The target is a DUF3108 domain-containing protein from Methanocella, possibly just one domain of it, and the binder is a 124-residue nanobody.

Target sequence: MLASGCVSGMQGSPYANATPGKKLYDLGNASQWAYAVNMSANETSSEWNMTVHNYAGSPRHMVIHTSGNGMDIIYDVWWNQTTYRVERMHANGSIGDYYQDHDVSPLQIQTLPDTGLNYYFVPFQPIRTVTARGPDGSMANLTVYAATDNQGFTVAYWIHPAVPVPAKILMSTRDFNITMMLTDYKQGPPLPPI

Starting design: QVQLVESGGGLVQAGGSLRLSCAASERISSNYLMGWFRQAPGKEREFVAAISWRGDLTDYADSVKGRFTISRDNNKNTISLQMNSLKPEDTAVYYCAAGFPFLGTYYDGFVTHWGQGTQVTVSS

Folding the sequences together gives this model.
Amino acid sequence: MLASGCVSGMQGSPYANATPGKKLYDLGNASQWAYAVNMSANETSSEWNMTVHNYAGSPRHMVIHTSGNGMDIIYDVWWNQTTYRVERMHANGSIGDYYQDHDVSPLQIQTLPDTGLNYYFVPFQPIRTVTARGPDGSMANLTVYAATDNQGFTVAYWIHPAVPVPAKILMSTRDFNITMMLTDYKQGPPLPPI
Amino acid sequence: QVQLVESGGGLVQAGGSLRLSCAASERISSNYLMGWFRQAPGKEREFVAAISWRGDLTDYADSVKGRFTISRDNNKNTISLQMNSLKPEDTAVYYCAAGFPFLGTYYDGFVTHWGQGTQVTVSS
């Protein structure tokens, strides 16, 4: 029995019964990474940072620190390394004066910015190639993969051949855009369990 | 642009019931949550209840769990909040909310669409 991190939330999407597509990255190849996150919607724009420490174990364990824009939250995520599904999640921290310390419900899990888990098995299509400078200063072709559901929700990944996690992630509808830009990463196996 | 319209507020005696409704002007994306927040006089706006696009997952604030039920009518782009066993502390303006809440939380700063609000007053 698999719960696709928020399985119930994904059952209504066009990908709920789809055969998983090409695996675009492997979180077993990265020990930590960071994104700058930008969200824009009709009347608001927000920015924050997301740092991930990826720990070995069964289940695997990520610690995600979200900071900026009045936020300072630590998420602990326990996930299955074979299925890429979240088994448990805990949130501890604050947004402004709002404090939380609780296990995250299945409904709330589906609302997270993509941690590399939410759309891992979505049948993305390559849509274009762009040239970008890699971490060693050399130019490389990134392949942009995208999928759009029948409601107009798009997820797109920029995949760099030398980078173990997506270099850029876009999640968008008519009403909002979320862009996640990779700002740091370390290749290697997951960190020793804590 | 999605617009949300609440109805069903009013005055009710403690222990009574009310049903709020919220209609969206167009079909909401499958990745949106819909829900309710409330704001009592002099207090911060707080989460009340949320429901998934399919209607199969719900979540509630601890203060209303067991008394309030959120539901969704997929045919009419409508959510409802059945409020039973109302208490004076449930008095507030209730706001319908829709959007893509982030970060495993129901912080109202991430809501992208708000209704205008409907007053619920619970007298003792």

Residues are numbered sequentially along each chain, with no antibody scheme. Every structure and every change in binding here is computed rather than measured.

The starting design lays its CDR3 loop across a largely hydrophobic surface, with binder F100, F102, L103 and F110 against target residues including W48, M71, I95 and I178. CDR2 rests by the helix carrying target L107, while CDR1 reaches target D149, R174 and D175. Each candidate is built from, and compared with, the best design so far.

Does R54P represent an improvement in predicted binding?

Result: No, binding is modelled as neither better nor worse. In CDR2, arginine lies against target G12, whereas proline only grazes target S8. Binder W53 trades target G12 for Q151, which may compensate. Arginine stays.

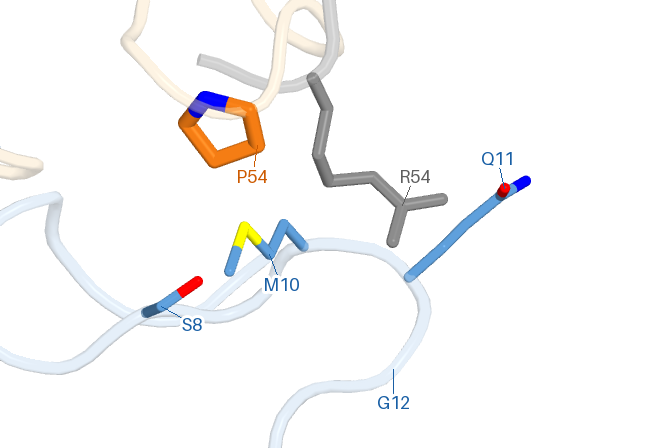
R54P near target S8 and G12, with the old side chain gray, the new one orange and target residues blue. In every panel, a dashed line is a polar contact in that particular model; the discussion ignores those that don't recur across predictions.

Does D59F make the nanobody bind better?

Result: No, predicted binding is far worse. This CDR2 aspartate hydrogen-bonds to target S105, which phenylalanine's ring cannot do. The candidate cannot be placed reliably, so the lost bond and added bulk are only plausible causes.

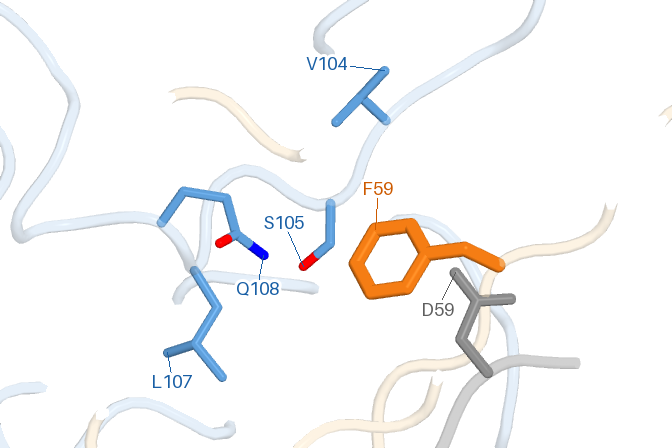
D59F beside target V104, S105, L107 and Q108.

Do S29R, L103Y and F110Y reduce affinity?

Result: Yes, predicted affinity decreases. S29 in CDR1 hardly meets the target, but the two CDR3 residues share a greasy patch around target M71. Hydroxyl groups may be unwelcome there, though without a trustworthy pose no single substitution can be blamed.

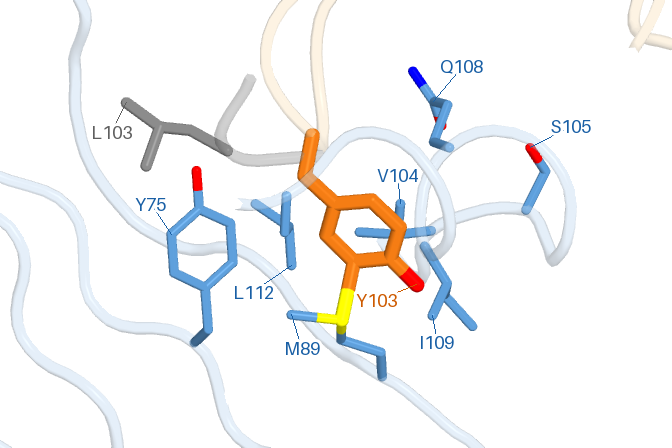
L103Y with target Y75, V104, Q108 and L112.

Are D56S, L103I and Y107I an improvement?

Result: No, they are a predicted regression. D56 in CDR2 has no lasting contact, while in CDR3, L103 nestles against target M71 and Y75, and Y107 against target I95. Isoleucine keeps both sites hydrophobic, so shape may matter, but the new pose is too uncertain to tell.

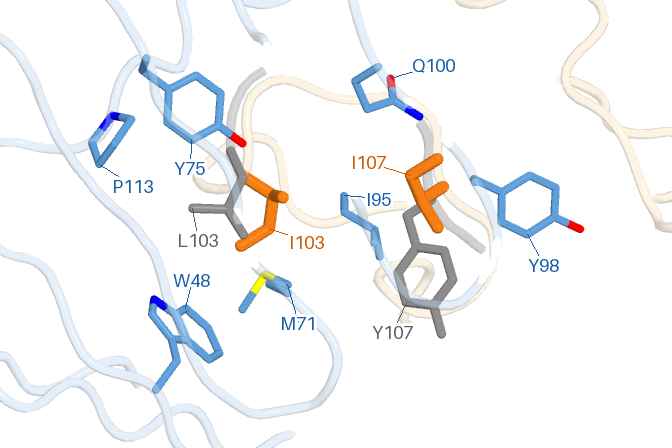
L103I and Y107I among target W48, M71, Y75 and I95.

Does S52G help the nanobody bind?

Result: Yes, predicted binding goes up. This CDR2 serine brushes target L107 and Q110, and glycine brushes only L107. The contacts do not explain the gain, although glycine may let the loop settle more comfortably. S52G is carried forward.

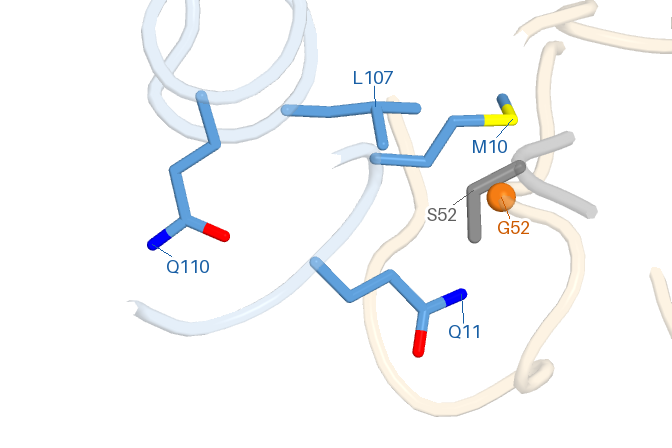
S52G near target L107 and Q110.

Do Y106I, Y107V and T112R weaken binding?

Result: Yes, predicted affinity drops sharply. These CDR3 tyrosines lean on target Q108, I95 and Y98, and T112 has a backbone hydrogen bond to target N42. Smaller, branched residues may cover the surface poorly, but no dependable pose emerges, and the arginine could also be responsible.

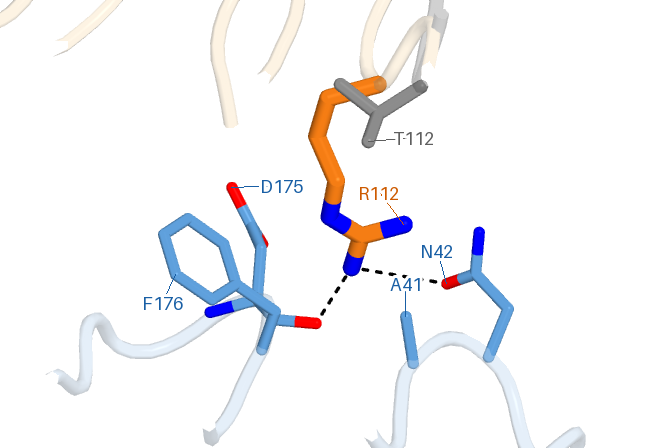
T112R near target A41, N42, D175 and F176.

Do P101F, F102L and L103F improve on the best design so far?

Result: No, predicted binding is about the same. Within CDR3, F101 gives up proline's contact with target T111, L102 still meets target W48 and I178, and F103 adds W48 to leucine's contacts. Gains and losses may cancel, and none of the three is kept.

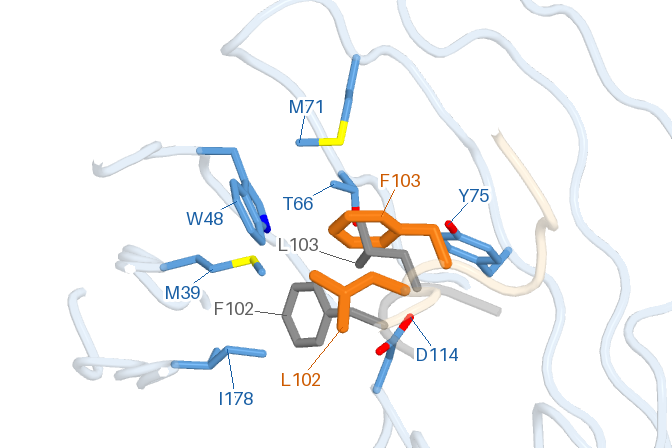
L103F and F102L with target W48, M71, Y75 and I178.

Do S29Y, P101F and L103F make the nanobody bind better?

Result: Yes, predicted binding rises, and the pose shifts. F101 now reaches target P113 and I178. F103 sits against target W48 and M71, keeping its backbone hydrogen bond to target Y75 and adding one to Q100. Y29 makes no stable contact.

The rings seem to suit this hydrophobic surface, yet the same pair brought no gain alongside F102L, so context appears to matter. All three substitutions are kept.

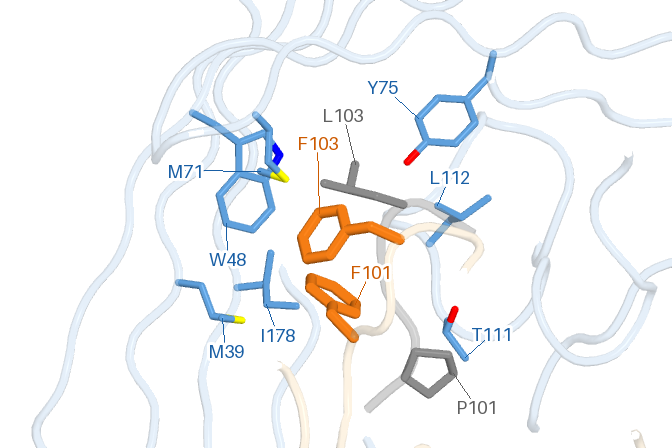
L103F and P101F with target W48, M71, Y75 and I178.

Does F110L reduce affinity?

Result: No, predicted affinity increases. Both side chains touch target I95 from CDR3, so the contacts offer no clear explanation. The smaller leucine may simply fit the shifted pose better, and it is carried forward.

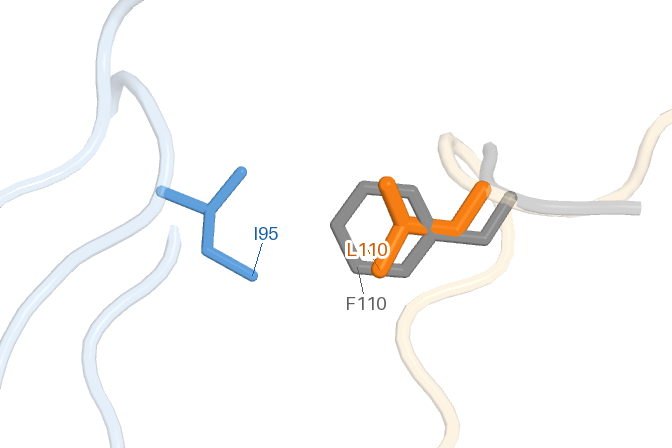
F110L beside target I95.

Do F101W, F103G and T105I represent an improvement?

Result: No, they are a large predicted regression. The pose moves, and neither W101 nor G103 holds the hydrophobic surface that the phenylalanines covered. I105 finds target I73 and I95 but loses threonine's hydrogen bond to target Y98. Losing both CDR3 anchors is a likely cause, though the substitutions cannot be separated.

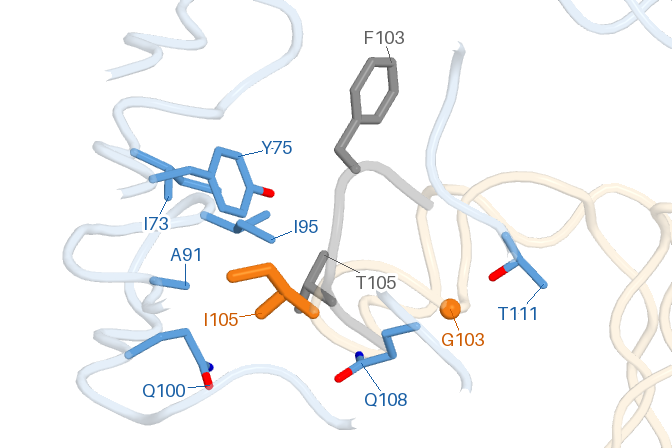
F103G and T105I near target I73, Y75, I95 and Q100, with the old binder laid onto the new pose.

Do G52S, W53R and T112H strengthen binding?

Result: No, predicted binding stays about level. In CDR2, R53 swaps tryptophan's contact with target Q110 for a salt bridge to target D149 and a hydrogen bond to Q151. S52 touches target L107, and H112 in CDR3 skims target N42. Undoing the helpful glycine may offset the new polar contacts. Nothing is kept.

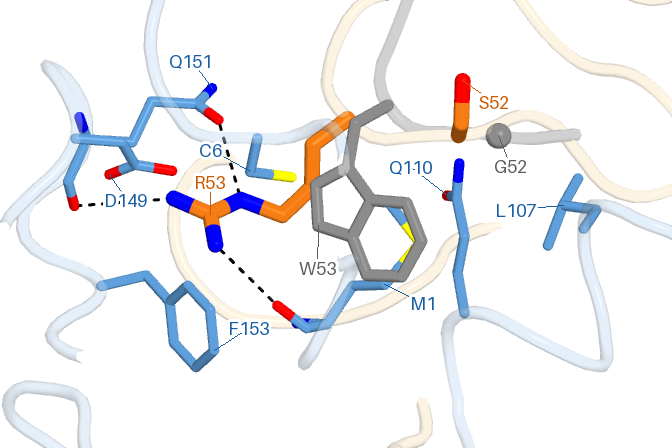
W53R and G52S with target L107, Q110, D149 and Q151.

Does R54Q lower affinity?

Result: Yes, predicted affinity falls steeply. Arginine's light touch on target G12 disappears, and over in CDR3, F101 loses target L112 and I178 while F102 loses its backbone bond to target T111. Proline was tolerated here in an earlier design, so charge alone is an unlikely explanation, and the distant losses may matter more.

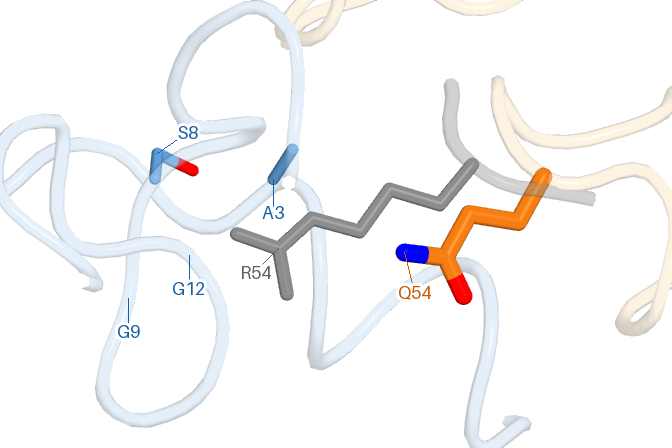
R54Q near target S8, G9 and G12.

Are R27T, L33W and F103H an improvement?

Result: No, the prediction is a severe regression, with a shifted pose. In CDR1, T27 loses arginine's salt bridge to target D175, and W33 loses leucine's contact with target L107. The more polar H103 stays by target M71 but leaves W48 and Y75. Any of these could contribute.

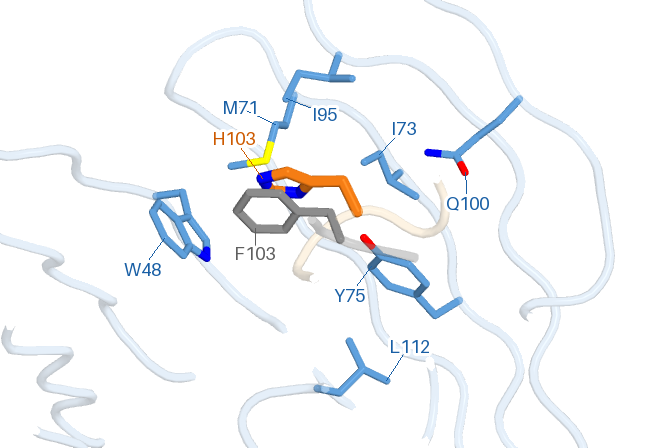
F103H among target W48, M71, I73, Y75 and I95.

Do R27H, W53H and F102R make the nanobody bind better?

Result: No, it is predicted to bind far worse. The original residues hold target D175, Q110 and T111, respectively. Histidine is a poor stand-in for arginine in a salt bridge, and R102 brings charge near a hydrophobic surface, but the pose is too uncertain to confirm either explanation.

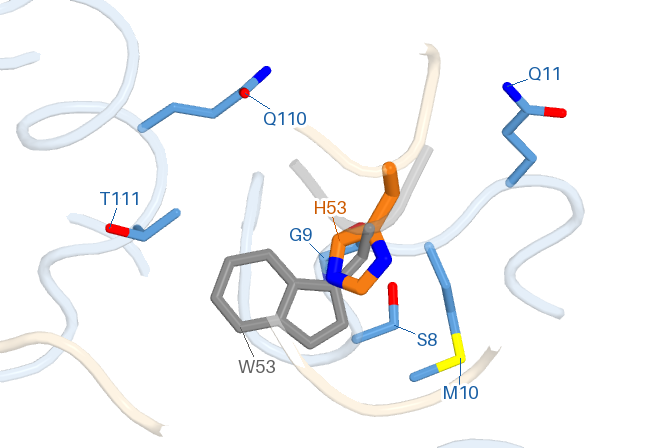
W53H near target Q11, Q110 and T111.

Do W53R, G99F and F102L reduce affinity?

Result: No, predicted affinity increases. R53 again leaves target Q110 to pair with the acidic D149 and hydrogen-bond to Q151, this time with binder G52 in place. In CDR3, F99 adds a faint contact with target T111, and L102 preserves the backbone bond to that residue. The salt bridge is an appealing explanation, but the credit belongs to the group, and all three are kept.

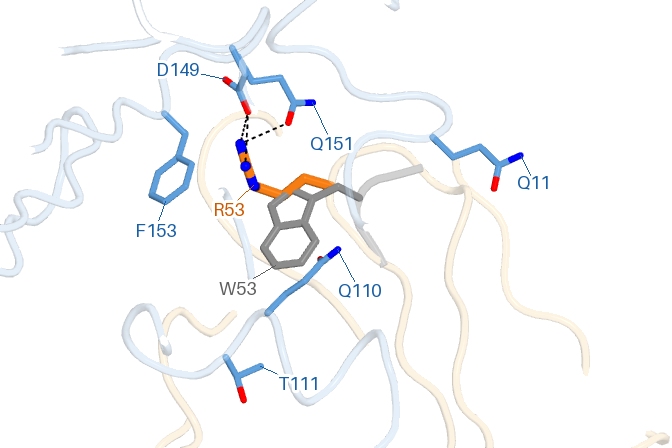
W53R with target Q110, D149, Q151 and F153.

Does F101Y represent an improvement?

Result: No, predicted binding is essentially unchanged. Tyrosine covers nearly the same hydrophobic site, including target M39, P113 and I178, though it loses M171. The ring seems to do the work, with the hydroxyl adding nothing. Phenylalanine stays.

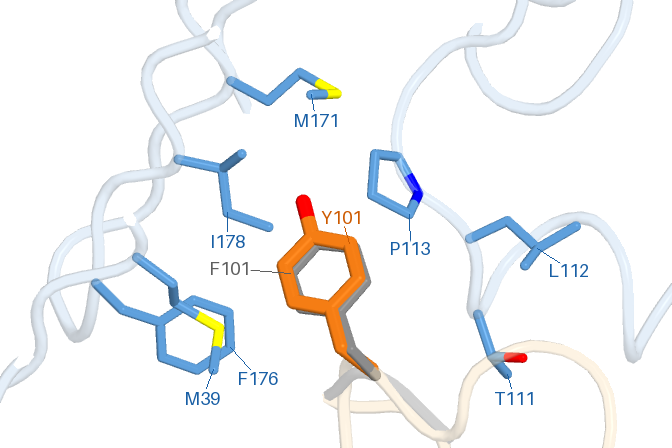
F101Y among target M39, P113, M171, F176 and I178.

Does F99I help the nanobody bind?

Result: No, predicted binding is worse. The faint contact with target T111 vanishes, the pose shifts, and binder E26 loses its salt bridge to target R174. Since F99 touches so little, its ring may help by supporting CDR3's shape. It is retained.

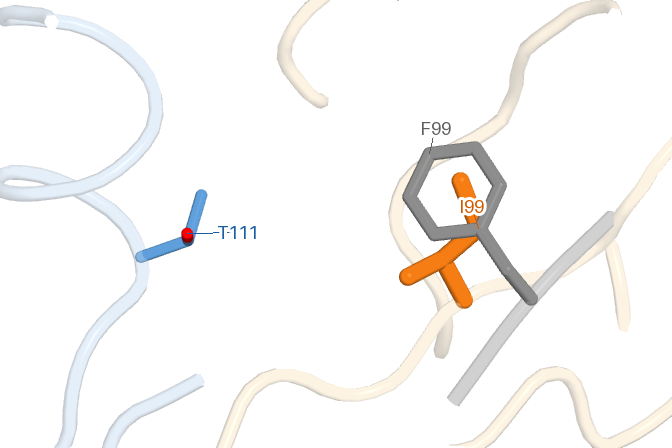
F99I beside target T111.

The best design overall combines S29Y, S52G, W53R, G99F, P101F, F102L, L103F and F110L. It is predicted to bind far better than the start, with a confidently modelled interface.

Final design: QVQLVESGGGLVQAGGSLRLSCAASERIYSNYLMGWFRQAPGKEREFVAAIGRRGDLTDYADSVKGRFTISRDNNKNTISLQMNSLKPEDTAVYYCAAFFFLFGTYYDGLVTHWGQGTQVTVSS

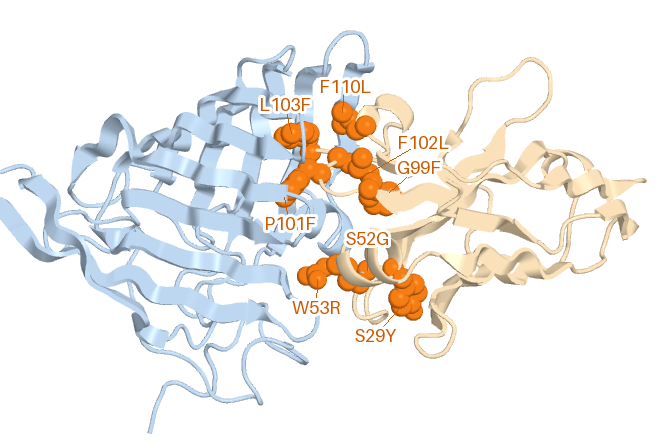
The final complex, with the target pale blue, the binder pale orange and side chains that differ from the start as orange spheres.

What does this target want? The predictions favor a hydrophobic CDR3, with phenylalanine or tyrosine at binder 101 against target M39, P113 and I178, and phenylalanine at 103 against target W48 and M71. The backbone at binder 102 to 104 hydrogen-bonds to target T111. Leucine is preferred to phenylalanine at binder 110, and phenylalanine to isoleucine at 99.

Around that core, the predictions favor glycine at binder 52 and matched polar partners: binder R53 with target D149, R27 with target D175, E26 with target R174, and D59 with target S105. Several of these rest on modelled contacts and grouped substitutions rather than isolated tests.

The clearest changes to avoid are D59F and R54Q. Candidates that put glycine or a polar group at binder 103, remove R27 or shrink the tyrosines at 106 and 107 also fare poorly in prediction, though always alongside other substitutions.